# Mutating a nanobody against ribosomal protein bL21

The target was large ribosomal subunit protein bL21 from the Bacteroidota/Chlorobiota group.

Target sequence: MFAIVEIAGLQYKVEQDQKLFVNRLKGEKGSKVSFDKVLLTVNGTTTVGAPAVSGITVDAEILDHVQADKVIVFKKKRRKGYKVKNGHRQQLTQIVITGITGF

Starting nanobody, numbered sequentially: QVQLVETGGGLVQPGGSLRLSCAASGFTFSKVDLGWARQVPGKGLEWVSYIDTGGEAFYQDSVKGRFTISRDNAKSTVYLQMNSLKPEDTAVYYCATFEEGDSPGRVKISWGQGTQVTVSS

Here is the predicted structure of the unmutated complex.
Amino acid sequence: MFAIVEIAGLQYKVEQDQKLFVNRLKGEKGSKVSFDKVLLTVNGTTTVGAPAVSGITVDAEILDHVQADKVIVFKKKRRKGYKVKNGHRQQLTQIVITGITGF
Amino acid sequence: QVQLVETGGGLVQPGGSLRLSCAASGFTFSKVDLGWARQVPGKGLEWVSYIDTGGEAFYQDSVKGRFTISRDNAKSTVYLQMNSLKPEDTAVYYCATFEEGDSPGRVKISWGQGTQVTVSS
Repeated sequence: MFAIVEIAGLQYKVEQDQKLFVNRLKGEKGSKVSFDKVLLTVNGTTTVGAPAVSGITVDAEILDHVQADKVIVFKKKRRKGYKVKNGHRQQLTQIVITGITGF
Repeated sequence: QVQLVETGGGLVQPGGSLRLSCAASGFTFSKVDLGWARQVPGKGLEWVSYIDTGGEAFYQDSVKGRFTISRDNAKSTVYLQMNSLKPEDTAVYYCATFEEGDSPGRVKISWGQGTQVTVSS
């Protein structure tokens, strides 16, 4: 079972117990949050479609708040004259999906 | 650049059949999930069917037993076989792709231009 949900302006394919980094959410570490902008759910062999499916929510718990500037994973191509991109650090929230309910 | 082109729509009588095709390019087809959605006048967009990279298919209850989604990775094409068509199946049908984004869970949804299906006597 999975859902496609919009969280903080972006779309995610999520399953129970999945950990995600999303754009910064309000709430303290350990807070429970719910998202109701569910685009699509798949439960067993049944597709339960948005946009008209009301009452379905994706529930999550905030694990941490972090900044994205530590993402230097692929040293792809060195740039001379390089400066900090955007001039600020993208703020993210790590969440764990605790459930998909309402169907 | 991602391109999705639907074909196979048209006018058909109730009880008839149509096969929709969606030819895709601009990405690695075998690595994305695919779906069909439809826009019924006055009702908004609704999902009809979804097929994952392993070929497992899922259907909205109203079309189960009548519609079959399939994918041909060699041809980069997803199909929707629609049998026993009803007037309420009248809609613009869109194919969609669900590409994995740049972080865990992120998806990018791309849409085709749509093809009209009309079921009428």

All structures and binding outcomes here were predicted by computation, and none was measured.

## D33N + F98Y

The binder's D33, in CDR1, formed a salt bridge with target K13, while F98, in CDR3, packed against target I4 and L40.

The variant ranked far worse than the starting design, which remained the reference. It had no reliable pose. Asparagine removes the salt bridge's negative charge and tyrosine brings a hydroxyl to a hydrophobic patch, so either could have been responsible.

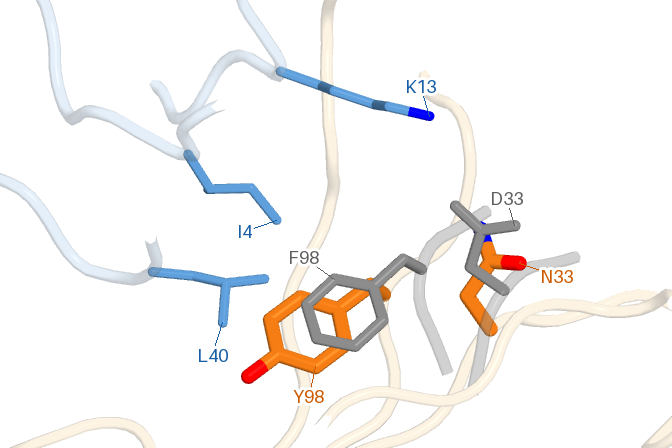
F98Y and D33N near target I4, K13 and L40, with old side chains gray, new ones orange and target residues blue. In every panel, a dashed line is a polar contact in that particular model; some don't hold up in repeat predictions, and the text doesn't count them.

## P104L + G105I + V107I

In CDR3, P104 grazed target Y12, Q18, K19 and L20. G105 and V107 made backbone hydrogen bonds with target K13 and Q11, respectively, and V107 also lay against Q11, Y12 and K13.

Predicted affinity fell sharply, and no convincing complex emerged. Glycine allows backbone angles that branched isoleucine resists, so the loop may have lost its fit.

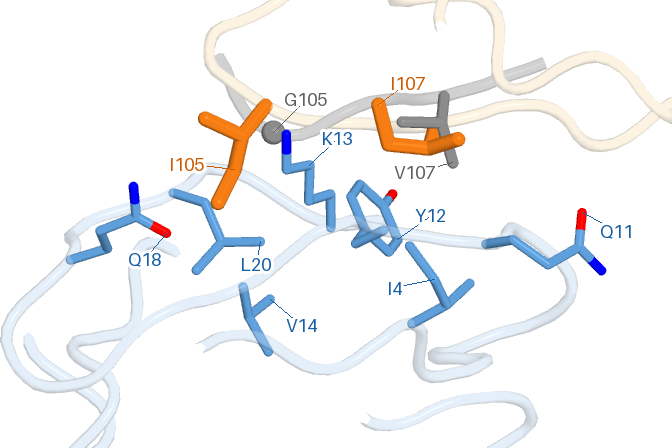
G105I and V107I beside target Q11, Y12 and K13.

## Y50F + F98L

Y50, in CDR2, rested on target F2 and L40, and F98 on target I4 and L40.

This pair ranked far worse, with its placement uncertain. Both replacements were hydrophobic, suggesting that the patch also depended on shape or on the tyrosine hydroxyl.

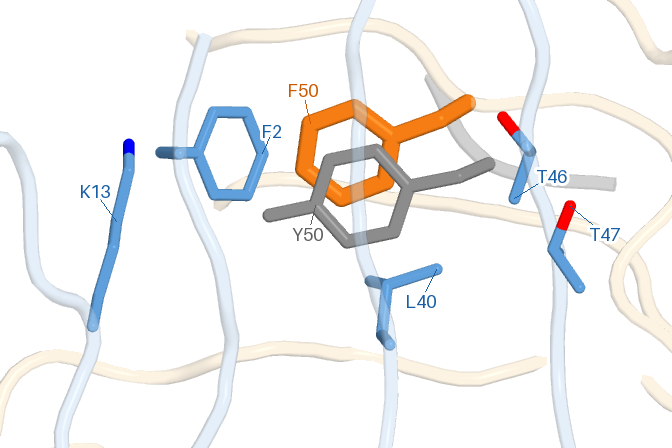
Y50F with target F2, K13 and L40.

## K31R + F58Y + E100H

F58, in CDR2, packed against target V42 and G44. Neither K31 in CDR1 nor E100 in CDR3 had a steady contact.

Predicted affinity rose, and this variant became the reference. Y58 packed on target F2 and V42, H100 brushed target K13, and R31 stayed uninvolved. Binder Y59 traded a backbone hydrogen bond with target T47 for one with T46, and V107 stopped packing on target K13. The aromatic contact with F2 may have helped, but no mutation was tested alone.

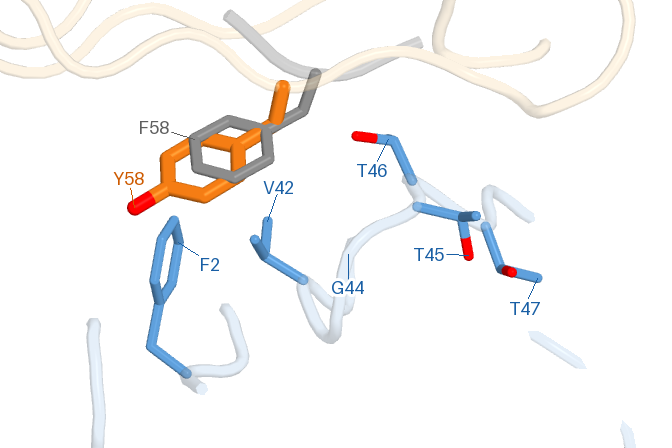
F58Y near target F2, V42 and G44.

## Y50R + G105P

Y50 covered target F2 and L40, and G105 bonded to the backbone of target K13.

The result ranked far worse and lacked a dependable pose. Arginine would place a charge on a hydrophobic surface, while proline restricts the backbone and has no amide hydrogen to donate.

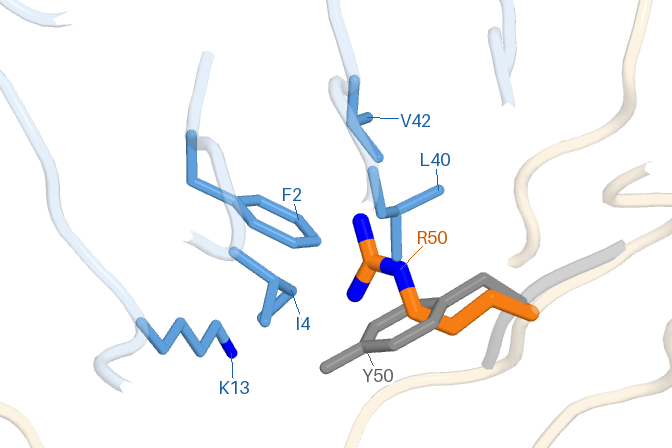
Y50R, laid onto the reference pose, near target F2, I4 and L40.

## Y50L + Y59S + V107L

Y50 contacted target F2 and L40, and Y59, in CDR2, bonded to the backbone of target T46. V107 held its backbone bond to target Q11 and packed on Q11 and Y12.

Predicted affinity dropped steeply. L50 kept L40 but lost F2, and framework W47 lost target V48. S59 made backbone bonds with target T45 and T47, while L107 added packing on target I4 and K13. The new contacts apparently did not offset the losses, perhaps chiefly the aromatic pairing with F2.

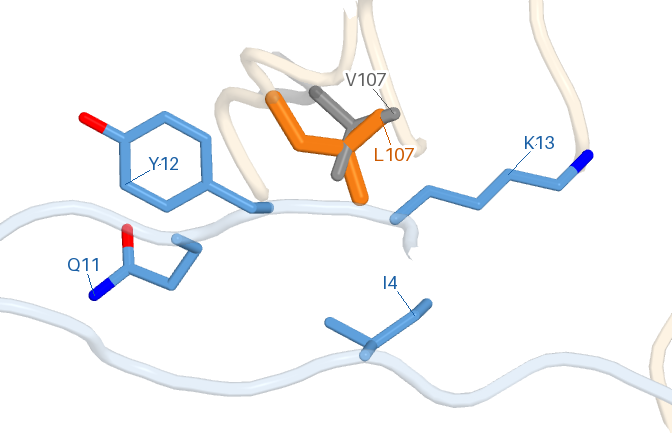
V107L against target I4, Q11, Y12 and K13.

## D52L + V107R

D52, in CDR2, only skimmed target K13, whereas V107 sat against target Q11 and Y12.

The variant ranked far worse and could not be placed with confidence. Removing an acid and adding a long cation near the target's lysine may have been electrostatically unfavorable.

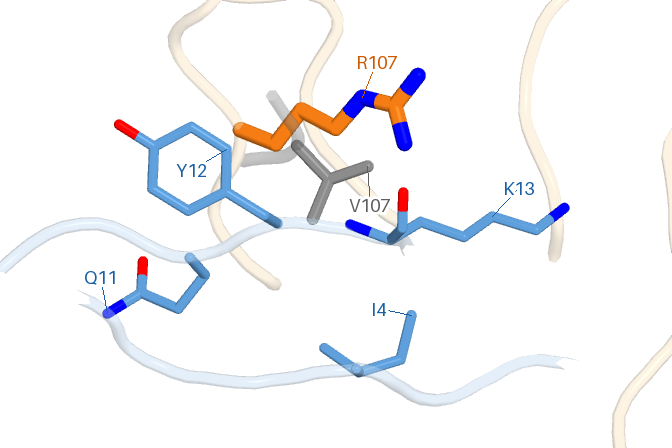
V107R, laid onto the reference pose, near target Q11, Y12 and K13.

## Y58R + Y59R + R106K

Y58 packed on target F2 and V42, and Y59 bonded to target T46. In CDR3, R106 lay along target L10 and Y12 and hydrogen-bonded to the Q11 backbone.

Predicted affinity fell. R58 retained only V42, R59 had no lasting contact, and K106 kept the packing without the hydrogen bond. Any of these losses could have mattered.

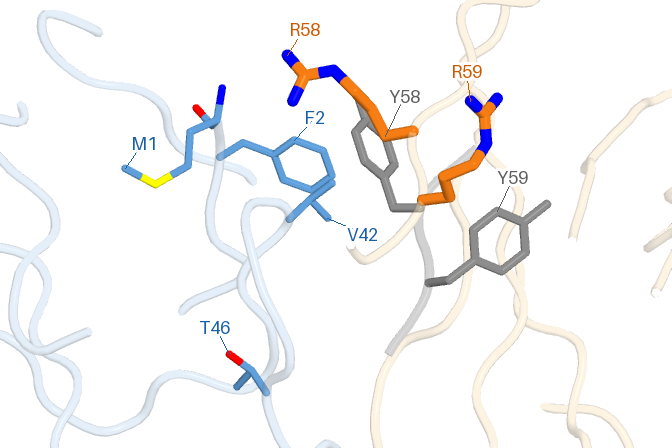
Y58R and Y59R near target F2, V42 and T46.

## Y50I + R106L + V107M

Y50 touched target F2 and L40, while R106 and V107 together gripped target L10, Q11 and Y12.

This combination ranked far worse, without a credible pose. Isoleucine lacks tyrosine's flat ring and leucine lacks arginine's hydrogen-bonding tip, so both contact regions may have suffered.

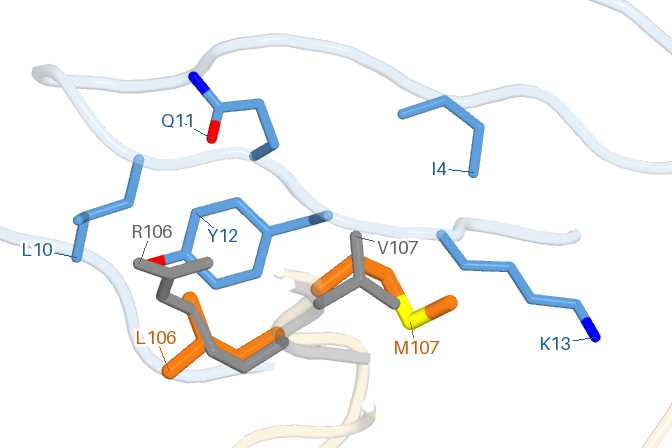
V107M and R106L beside target L10, Q11 and Y12.

## L34A + Y58E + S103L

Y58 rested against target F2 and V42. L34 in CDR1 and S103 in CDR3 made no consistent contact.

The variant ranked worse. E58 kept V42 but lost F2, A34 remained out of contact, and L103 grazed target F21. As with arginine, a charged side chain at 58 seemed a poor substitute for a ring.

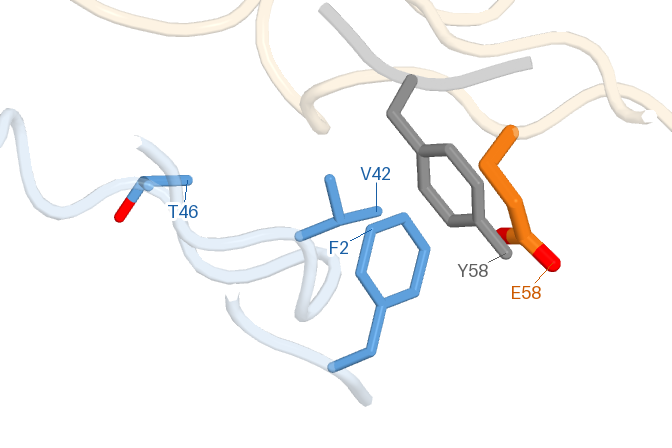
Y58E near target F2, V42 and T46.

## E56N + D102Y + K108P

None of these residues, E56 in CDR2 or D102 and K108 in CDR3, touched the target steadily.

Predicted affinity fell a long way, and the pose became uncertain. Contacts did not explain this, although a proline directly after V107 could have distorted the binding loop.

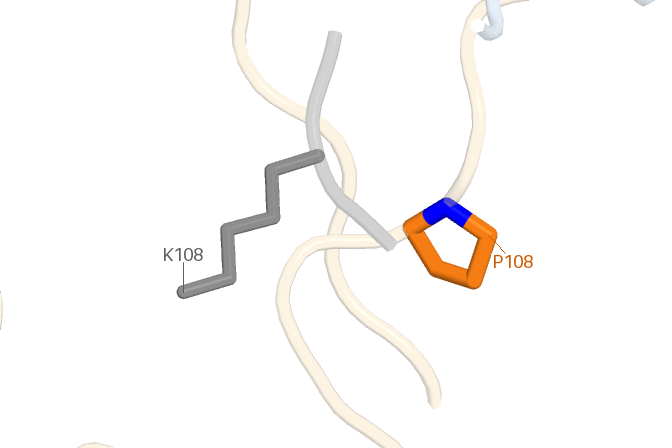
K108P, laid onto the reference pose, with no target residue close enough to draw.

## Y50F + Y58F + R106G

Both tyrosines packed on target F2, with Y50 also reaching L40 and Y58 reaching V42. R106 engaged target L10, Q11 and Y12.

The variant ranked far worse, and no trustworthy pose was found. Glycine removed the whole arginine side chain, a plausible cause, though the missing hydroxyls may also have counted.

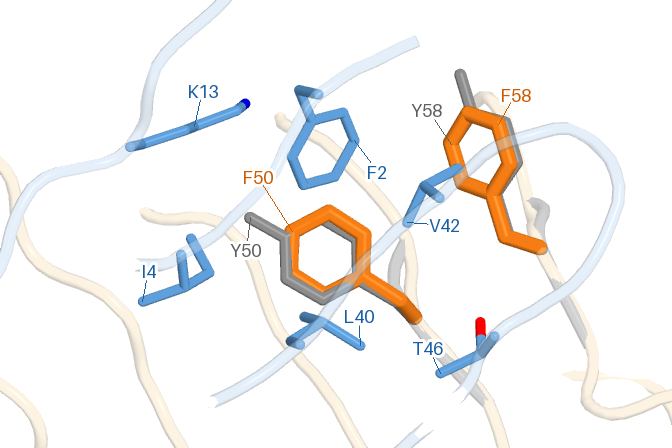
Y50F and Y58F, laid onto the reference pose, near target F2, L40 and V42.

## Y50Q + F98L + V107A

Y50 met target F2 and L40, F98 met target I4, and V107 met target Q11 and Y12.

A large fall in predicted affinity followed, with no settled binding geometry. Each mutation reduced hydrophobic surface, probably leaving gaps.

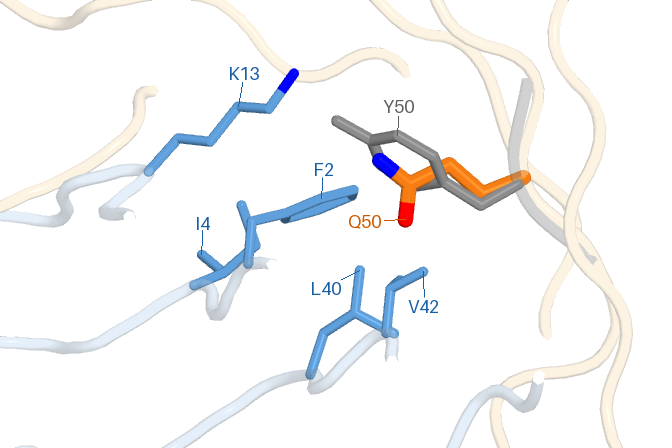
Y50Q, laid onto the reference pose, near target F2, I4 and L40.

## Y50I + F98W + V107P

Here too, Y50 packed on target F2 and L40 and F98 on target I4, while V107 bonded to the backbone of target Q11.

These mutations ranked far worse and gave no reliable complex. Tryptophan may have crowded the patch, and proline could have disrupted the backbone pairing.

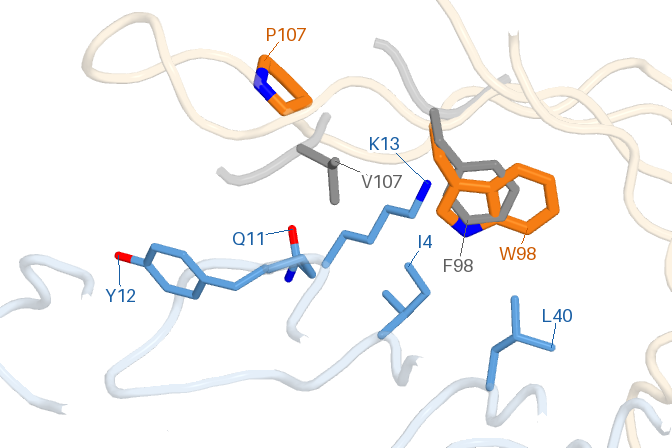
V107P and F98W, laid onto the reference pose, near target I4, Q11 and Y12.

## L34A + I109E

L34 had no steady contact, and I109, in CDR3, lightly touched target I4, Q11 and L39.

The variant ranked better and became the new reference. A34 still made no contact, and E109 only brushed Q11 and L39, so direct contacts offered little explanation. A subtle change in how the loops sat was possible. L34A had also appeared in a lower-ranked variant, and neither mutation could be credited alone.

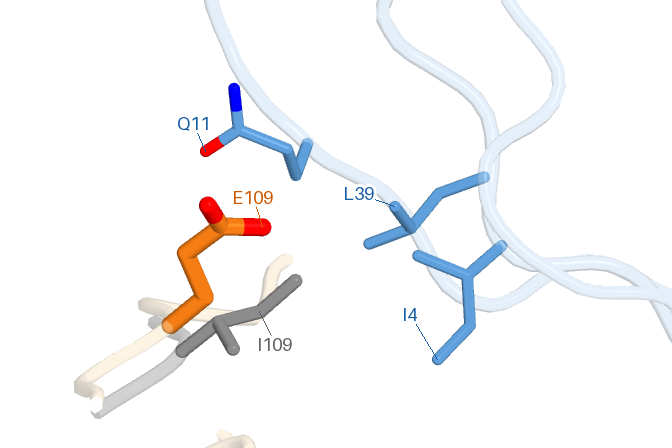
I109E near target I4, Q11 and L39.

## F98L + G105M + V107L

F98 now packed against target I4 and L39. G105 and V107 made their backbone bonds to target K13 and Q11.

Predicted affinity fell heavily, leaving the pose unresolved. Losing the ring at 98 or adding bulk where the backbones met could have spoiled the fit.

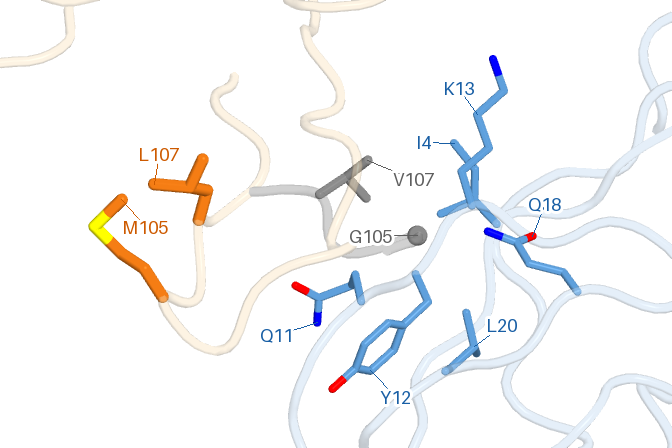
V107L and G105M, laid onto the reference pose, near target Q11, Y12 and K13.

## D33S + Y58L + V107I

D33 paired with target K13, Y58 contacted target F2, V42 and T45, and V107 lay on target Q11 and Y12.

The variant ranked far worse and had no convincing placement. Like asparagine, serine could not preserve the salt bridge, but the other mutations may have contributed.

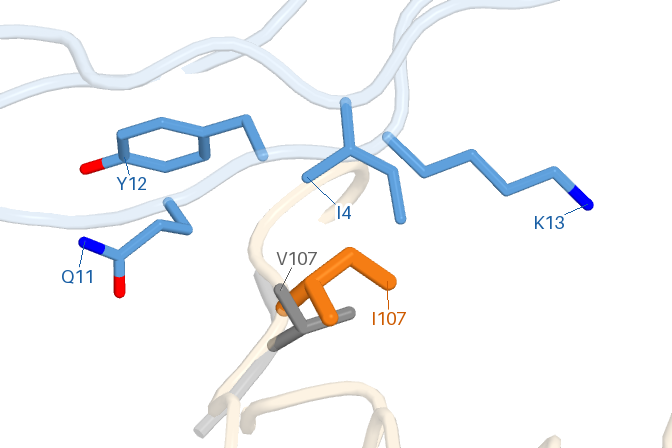
V107I beside target Q11, Y12 and K13.

## G55S + S103L

G55, in CDR2, had no regular contact, and S103 just reached target F21.

Predicted affinity was essentially unchanged, so the reference stayed. S55 made no steady contact and L103 grazed target V71 and V73, suggesting that both sat outside the main interface.

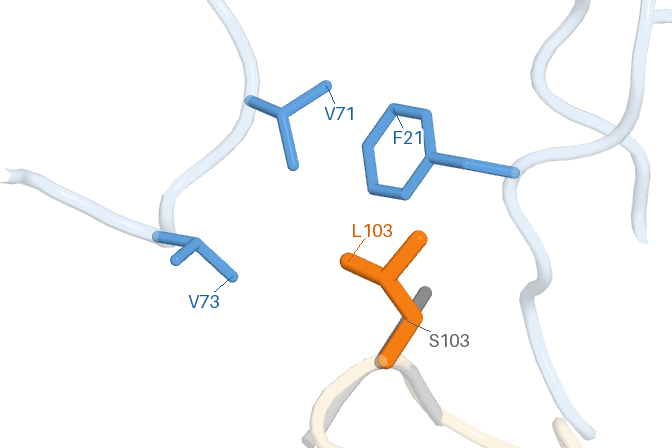
S103L near target F21, V71 and V73.

## E56T + S103L

E56 made no steady contact, while S103 skimmed target F21.

This variant ranked about the same and was not carried forward. T56 stayed uninvolved and L103 only brushed F21, apparently too lightly to matter.

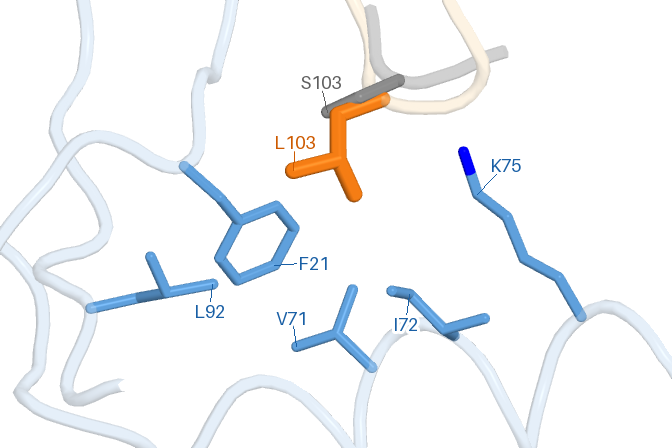
S103L with target F21, V71 and I72.

## The final design and what the predictions favored

The best design carried K31R + L34A + F58Y + E100H + I109E. It ranked better than the start, with moderate confidence in its predicted interface.

Final sequence: QVQLVETGGGLVQPGGSLRLSCAASGFTFSRVDAGWARQVPGKGLEWVSYIDTGGEAYYQDSVKGRFTISRDNAKSTVYLQMNSLKPEDTAVYYCATFEHGDSPGRVKESWGQGTQVTVSS

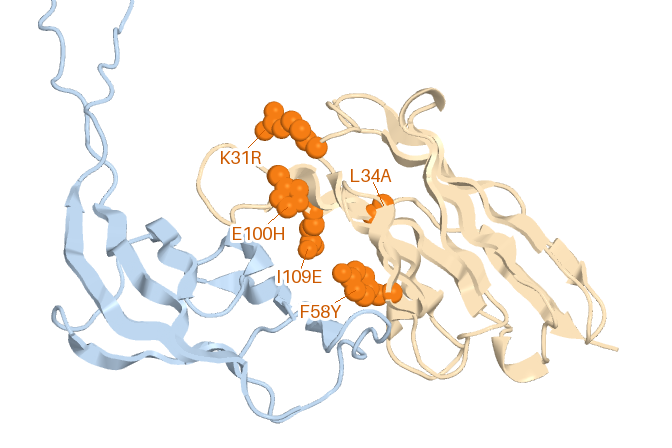
The final complex, with the target pale blue, the binder pale orange and the mutated side chains as orange spheres.

The predictions favored aromatic side chains over the target's hydrophobic strands: binder W47 on L39, L40 and V48, Y50 on F2, I4 and L40, Y58 on F2, V42 and T45, and F98 on I4 and L39. Hydrogen bonds from binder Y59 and framework K64 to target T46 secured the neighboring loop.

Along target L10 to K13, they favored an acidic D33 for the salt bridge, glycine at 105 and a compact valine at 107 for backbone pairing, and arginine at 106 for both packing and hydrogen bonding.

Every variant that altered binder position 33, 50, 98, 105 or 107 ranked far worse, even when the substitution there was conservative. Because mutations always came in groups, these were patterns rather than isolated effects. The predictions argued for preserving that core, avoiding charge at 50 and 58, and avoiding new prolines in the target-binding stretch of CDR3. The gains came with an aromatic-to-aromatic swap at 58 and mutations at positions with little or no direct contact.